# Mutating a nanobody against a cupin domain

The target was a cupin type-2 domain-containing protein, and the binder was a 112-residue nanobody. Nothing was measured in the laboratory: every structure and every effect on binding was a computed prediction.

Target sequence: MGIEHSHHLENPNATTPPPKLELISSVPMPPVPDNAEAMTILVTLPPGSAGNPPHRHTGPAFGYMIKGEMIFELEGEPQRVVKAGESFWEPGGDVIHYQDANNLPGAETAFVVTMFGVAGQPMLIPVSAEELEERRDRRAPRP

Starting nanobody: EVQLVESGGGLVQAGGSLRLSCVASGIDLSTRILAWYRQPPGNERDWVATIMSRHPHNADSVKGRFTVSRDNAKNTLYLQMNSLEPEDTATYYCWDMNRGIWGQGTLVTVSS

Co-folded model of the target and the binder:
């Protein structure tokens, strides 16, 4: 160990473990608009919740799981389970977000989502039943 | 605890109007994404209107006949329904996206 000189300039962090850095996600994302707004929401789903109805994000959205397990499904992709400590993202635009159901029948699931969009415009738009029916062939097969 | 309680439903003649209310407790509406959905008899719930913390947004499906608004001082979300038709007959629900909870619903019946 090459401590040069401990001329009593003690490192006040010498007894503190260094921070741990872990890359969780890096994705190529759509451009952020010039007049963008970022909005972060906390979603806390009760045990066994079917989650939010199908919707679209008007821009990219990035999520991180705080606790529990979520069933995540985007139009054109198979559903998957996202667990505490993992991230997820969606490009927004035309892509329908079909599911964010709580995969735990006996516990809460919670996650944060940061959405990007145009300031003063909606960032999330639910999808009507009529459009869901019109687009159903774009949905990946369900298990 | 978070609760959403809808009211203002009832029987109305076609062409009439109703104003629905959703009173929230346990949350501050200014920080929430809230929506109105409706469930016609024998059908799935269908989106009607959404309000994000900064801006209301009405679903195009109601073609300007319905207007969502809110009163933060009363912690209440409103749905003004005009030019009602029998096909608007449904149970109307308030939804809090942040907690993933529904209100108990209020029945609207539009007679011809």
């Amino acid at each position: 160990m090459g401590i040069e000189h401990s001329h009593h300039l003690e490192n006040p962090n010498a007894t503190t473990p260094p921070p741990k850095l872990e890359l969780i996600s890096s994705v190529p994302m759509p451009p952020v608009p010039d007049n963008a707004e970022a909005m972060t929401i906390l979603v806390t789903l009760p045990p066994g919740s079917a989650g939010n109805p199908p919707h679209r994000h008007t821009g990219p959205a990035f999520g991180y799981m705080i606790k529990g397990e979520m069933i995540f499904e985007l139009e054109g992709e198979p559903q998957r389970v996202v667990k505490a400590g993992e991230s997820f993202w969606e490009p927004g635009g035309d892509v329908i977000h079909y599911q964010d159901a709580n995969n735990l029948p006996g516990a809460e699931t919670a996650f944060v989502v940061t959405m990007f969009g145009v300031a003063g415009q909606p960032m999330l738009i639910p999808v009507s039943a009529e459009e869901l029916e019109e687009r159903r062939d774009r949905r990946a097969p369900r298990p | 605890e978070v609760q959403l309680v809808e009211s203002g439903g009832g029987l109305v003649q076609a062409g009439g109007s109703l104003r629905l209310s959703c009173v929230a407790s346990g949350i501050d509406l200014s920080t929430r994404i809230l929506a109105w959905y409706r469930q016609p008899p024998g059908n799935e719930r269908d989106w009607v209107a959404t309000i994000m913390s900064r801006h209301p947004h009405n679903a195009d499906s109601v073609k300007g006949r319905f207007t969502v608004s809110r009163d933060n001082a009363k912690n209440t979300l409103y749905l003004q329904m005009n030019s009602l038709e029998p096909e608007d007959t449904a149970t109307y629900y308030c939804w809090d996206m942040n907690r993933g909870i529904w209100g108990q619903g209020t029945l609207v019946t539009v007679s011809s």

Residues are numbered sequentially along each chain, not by an antibody scheme.

In the starting model, CDR3 lay along the target strand carrying Leu42 and Thr44 and against the loop from Gly51 to Pro53. From CDR1, Ile33 rested on target Ile41, while CDR2 covered target Met39 and much of the stretch from Gly120 to Pro126. The framework also took part: Tyr37 and Trp102 met target Pro53, Trp47 met target Ile125 and Pro126, and Asp46 hydrogen-bonded to the backbone of target Ala129.

Each step was compared with the baseline, the best design up to that point.

## Step 1: M97D

The modeled complex suggested that M97D greatly loosened binding. In CDR3, Met97 had nestled against target Asn52, His55 and Leu124, whereas the aspartate variant could not be placed reliably. Burying a short, charged side chain beside a leucine was probably costly. Methionine stayed.

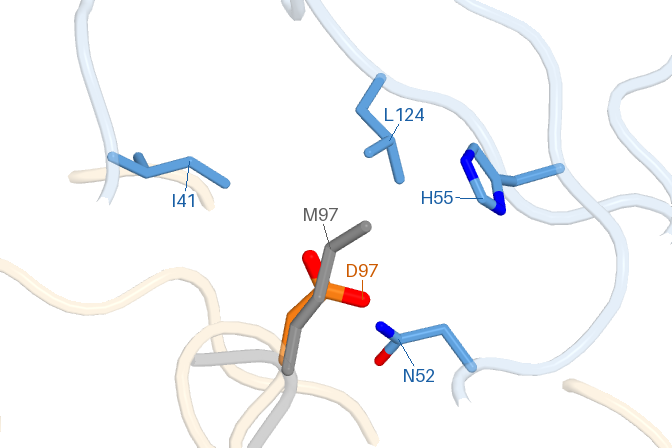
M97D is overlaid on the earlier pose near target Ile41, Asn52, His55 and Leu124, with the old side chain gray, the new one orange and target residues blue. Here and below, any dashes link polar atoms that lie close in one sampled model; some don't hold up in repeat predictions, and the text doesn't count them.

## Step 2: R99T

Against the baseline, R99T was predicted to be far worse. Arg99 in CDR3 had leaned on target Thr44 and formed a salt bridge with target Glu108. Threonine has neither the charge nor the reach for that pairing, which may explain why no dependable binding mode emerged. The mutation was dropped.

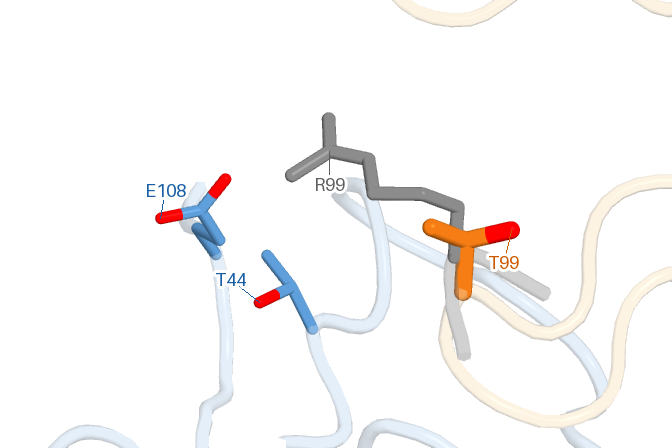
R99T is shown with target Thr44 and Glu108.

## Step 3: I33F

With I33F, the nanobody was expected to bind much more loosely. Its Ile33 had made a hydrophobic contact with target Ile41, but the variant's placement was uncertain. Phenylalanine is also hydrophobic, so its bulk or shape was the likelier problem. Isoleucine was retained.

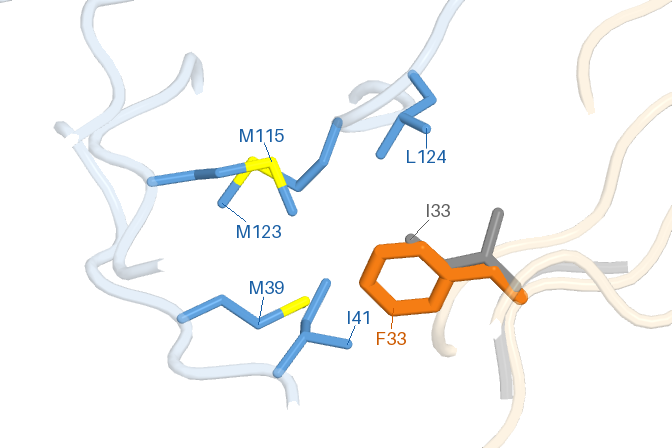
I33F is shown among target Met39, Ile41, Met115, Met123 and Leu124.

## Step 4: M52L/N98I

M52L/N98I was evaluated next, and the computed verdict was strongly unfavorable. Binder Met52 had touched target Met39 and Met123, while binder Asn98 hydrogen-bonded to the backbone of target Leu42 and paired main chain to main chain with target Thr44. The variant gave no trustworthy complex and was discarded. An isoleucine side chain cannot hydrogen-bond, making N98I a plausible cause, though neither mutation was tested alone.

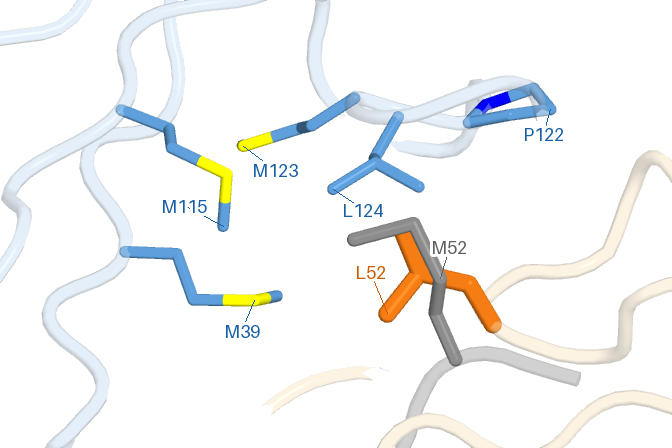
M52L is overlaid on the earlier pose near target Met39, Met115, Pro122, Met123 and Leu124.

## Step 5: G100A

G100A was predicted to be strongly affinity-enhancing. Gly100 in CDR3 had only grazed target Leu45 and Ser49, whereas alanine settled against target Gly51 and Asn52. Binder Trp95 gave up its own contact with Gly51. The added methyl group probably filled a small gap, and replacing glycine may also have steadied the loop. This variant became the baseline.

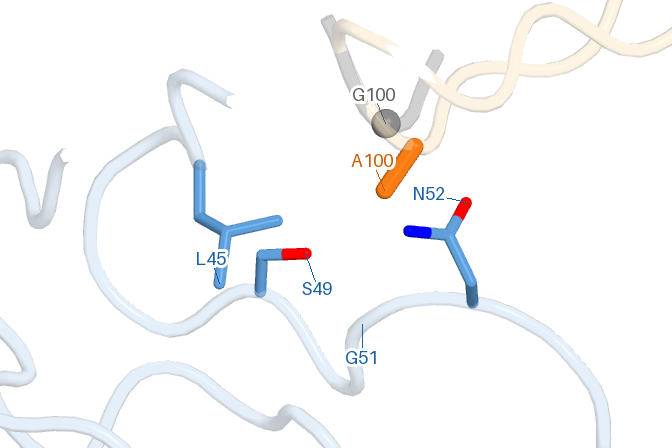
G100A is shown with target Leu45, Ser49, Gly51 and Asn52.

## Step 6: S53Q

The model suggested that S53Q left binding essentially unchanged. Ser53 in CDR2 had scarcely reached target Met39; glutamine lay against it and hydrogen-bonded to target Glu37. New contacts need not bring a net gain, and here the cost of ordering and desolvating a flexible side chain may have canceled them. Serine stayed.

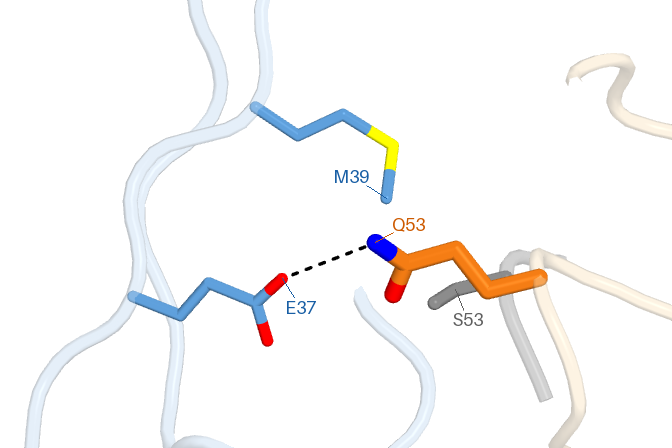
S53Q is shown with target Glu37 and Met39.

## Step 7: I33T/R99K

Relative to the baseline, I33T/R99K was computed to be far worse. The variant had no reliable placement, leaving the fate of the contacts with target Ile41, Thr44 and Glu108 unknown. Threonine brought polarity to a hydrophobic contact, and lysine kept arginine's charge without its broad hydrogen-bonding head. Either could have been responsible, and both were dropped.

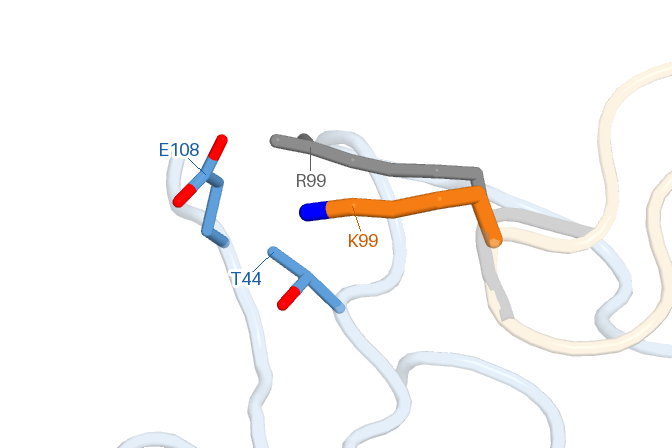
R99K is overlaid on the earlier pose beside target Thr44 and Glu108.

## Step 8: N98F/R99K

Carrying N98F/R99K, the nanobody was expected to bind much more weakly. Its Asn98 and Arg99 had supplied polar links to the target's Leu42 backbone and Glu108, and no convincing complex was found without them. Phenylalanine cannot stand in for an amide, but its effect could not be separated from lysine's. The baseline held.

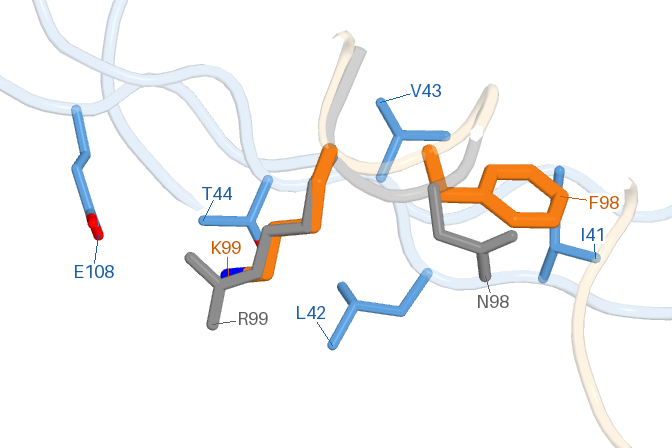
N98F/R99K is overlaid on the earlier pose beside target Ile41 through Thr44 and Glu108.

## Step 9: S53T

For S53T, the predicted effect on binding was neutral. Like serine, threonine only brushed target Met39, so its extra methyl group apparently found little to do. It was not carried forward.

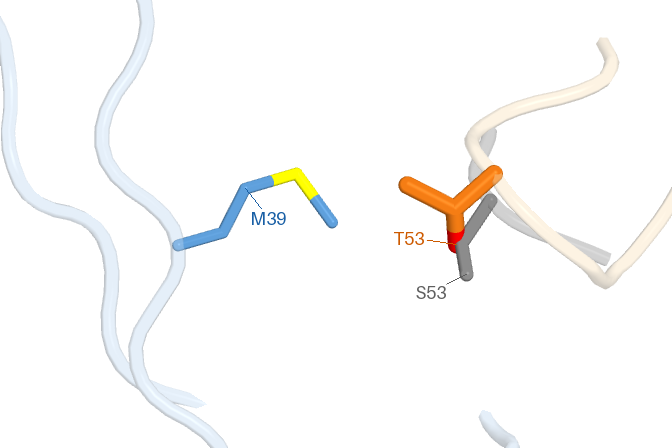
S53T is shown beside target Met39.

## Step 10: M52E/H55R

M52E/H55R was modeled as affinity-enhancing. In the baseline, binder Met52 lay against target Pro122, Met123 and Leu124. Glutamate stayed against Pro122 and Met123 and hydrogen-bonded to the backbone of Met123 and Leu124.

Binder His55 had contacted target Gly120. Arginine kept that contact, reached target Gln121 and hydrogen-bonded to its backbone, and formed a salt bridge with target Glu37. Both mutations added plausible polar interactions, so this step alone could not divide the credit. The pair joined G100A in the baseline.

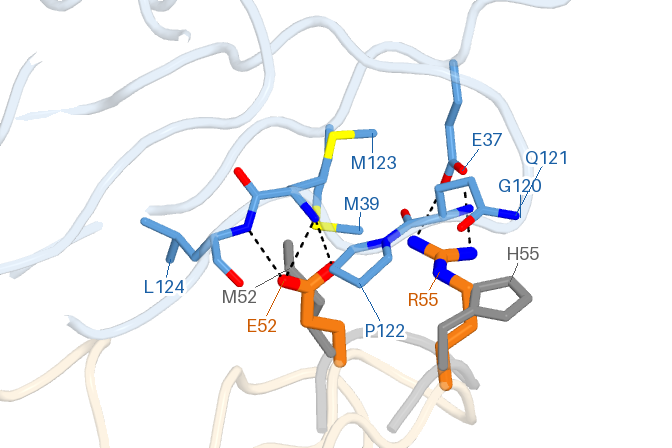
M52E/H55R is shown with target Glu37, Met39 and Gly120 through Leu124.

## Step 11: I33S/R99H

Modeling suggested that I33S/R99H sharply weakened binding. Serine offered little hydrophobic surface for target Ile41, and histidine, shorter than arginine and mostly neutral, seemed a poor partner for target Glu108. These remained inferences, because the variant's position on the target was unresolved. Neither mutation was kept.

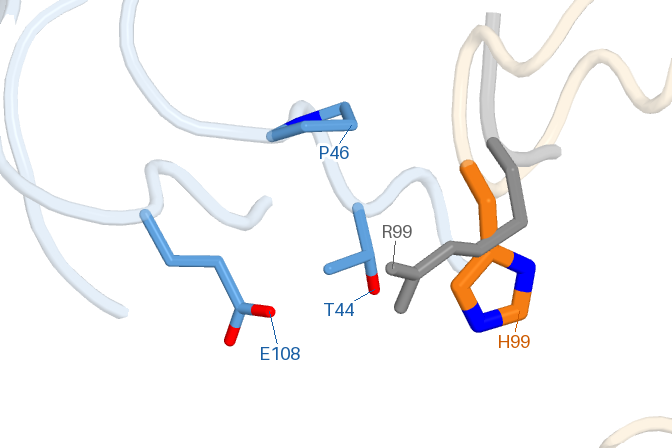
R99H is shown with target Thr44, Pro46 and Glu108.

## Step 12: R99Y/A100I

Compared with the baseline, R99Y/A100I was predicted to be far worse. Binder Tyr99 still touched target Thr44, but the salt bridge to Glu108 was gone. Binder Ile100 kept alanine's contact with target Gly51 and added Val43 and Leu45. Elsewhere, hydrogen bonds from binder Arg55 to target Gln121 and from the binder's Met97 backbone to target Asn52 disappeared. Lost charge, crowding or both may have outweighed the extra packing, and the pair was rejected.

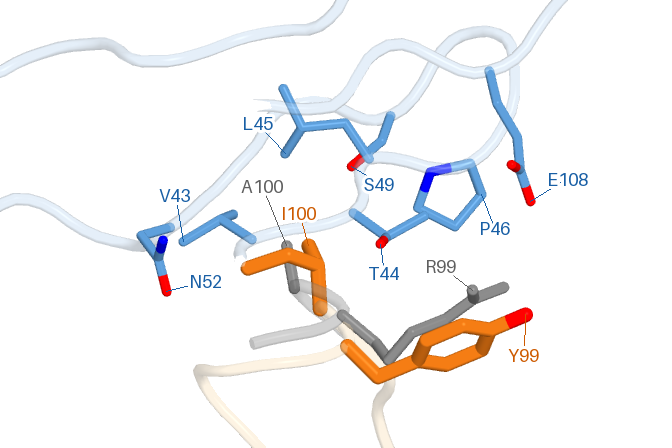
R99Y/A100I is shown with target Val43 through Pro46, Ser49, Asn52 and Glu108.

## Step 13: E52M

With the reversion E52M, the nanobody was expected to bind about as before. Methionine gave up glutamate's hydrogen bonds to the target backbone and rested on target Met39 and Met123. Because binder Arg55 was still present, this pointed to H55R as the main source of the gain in step 10. Glutamate remained in the baseline.

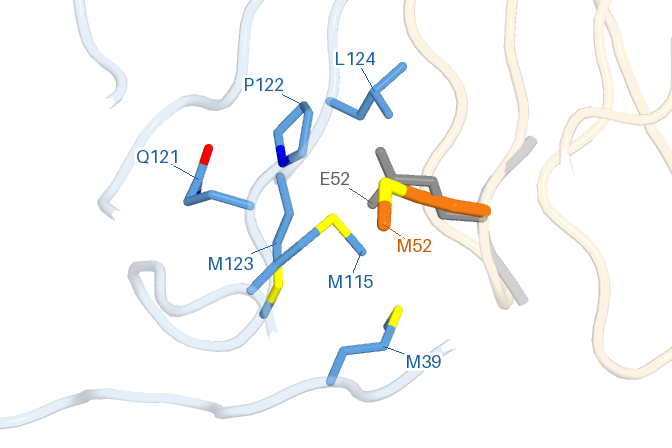
E52M is shown with target Met39, Met115 and Gln121 through Leu124.

## Step 14: M97F

The computed verdict on M97F was neutral. Phenylalanine preserved the backbone hydrogen bond to target Asn52 and the packing against Asn52 and Leu124, while exchanging target His55 for Pro126. Taken with M97D, this suggested that nonpolar character mattered more here than exact shape. Methionine was kept.

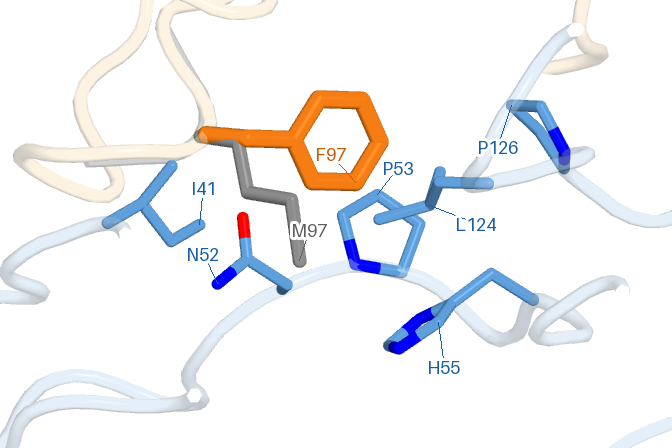
M97F is shown among target Ile41, Asn52, Pro53, His55, Leu124 and Pro126.

## Step 15: W95H

W95H was predicted to enhance affinity. Like Trp95 in CDR3, histidine hydrogen-bonded to target Asn52 and lay against Pro53, although it no longer packed against Asn52. Binder Ala100 regained contact with that asparagine, and binder Arg99 lost its packing against target Thr44. The smaller ring may have let the loop settle differently, but the contacts did not clearly explain the gain. W95H entered the baseline.

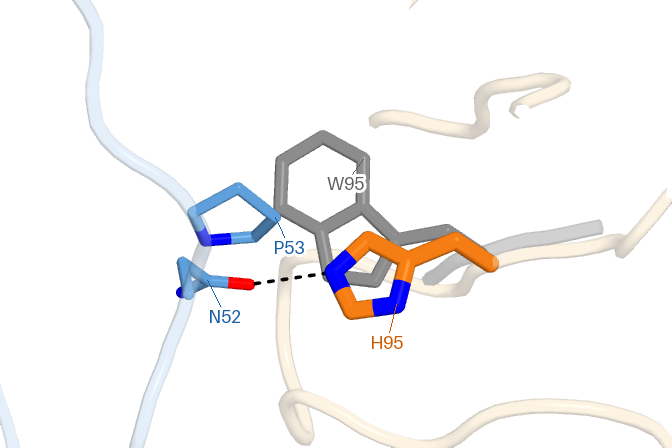
W95H is shown with target Asn52 and Pro53.

## Step 16: I101V

The modeled complex suggested that I101V made no real difference to binding. Both side chains at this CDR3 position only skimmed target Pro46, consistent with a peripheral role. Binder Arg99 recovered its contact with target Thr44 without evident benefit, and the baseline stood.

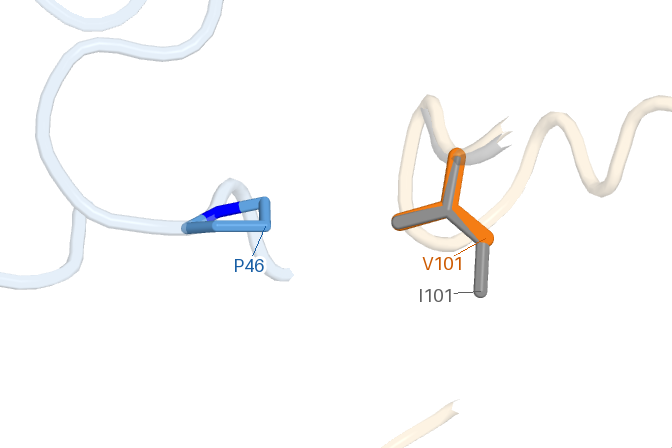
I101V is shown beside target Pro46.

## The resulting design

The best design was M52E/H55R/W95H/G100A. It had a confidently modeled interface and was predicted to bind far better than the starting nanobody.

Final sequence: EVQLVESGGGLVQAGGSLRLSCVASGIDLSTRILAWYRQPPGNERDWVATIESRRPHNADSVKGRFTVSRDNAKNTLYLQMNSLEPEDTATYYCHDMNRAIWGQGTLVTVSS

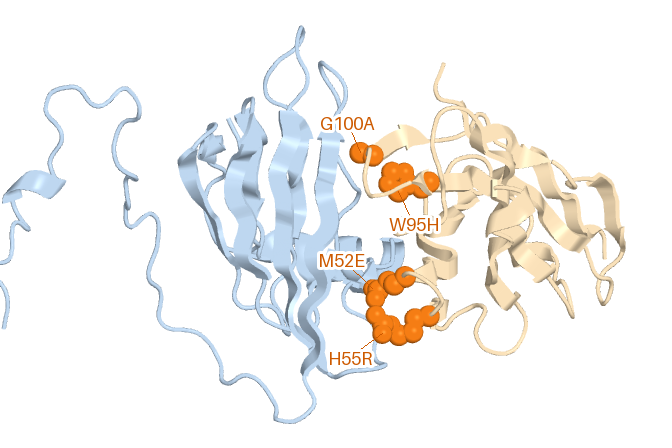
The whole final complex is shown with the target pale blue, the binder pale orange and the M52E/H55R/W95H/G100A side chains as orange spheres.

## What this target wants from a binder

The predictions favored a CDR3 fitted closely to the target's Gly51 to Pro53 loop, with alanine at binder position 100, histidine at 95 and a sizable nonpolar residue at 97. They also favored arginines at binder positions 55 and 99, facing target Glu37 and Glu108. Binder Ile33 against target Ile41 and binder Asn98 along the target strand appeared worth preserving, although Asn98 was only changed in combination. The framework contacts largely persisted but were never tested.

There was more freedom at binder position 52, where glutamate and methionine were comparable, and at 53 and 101, where the substitutions tried made little difference. The predictions argued against aspartate at 97, phenylalanine at 33 and threonine at 99. Every other variant that replaced Ile33 or Arg99 also fared badly, as did the one with isoleucine at 100, but those warnings came from paired mutations.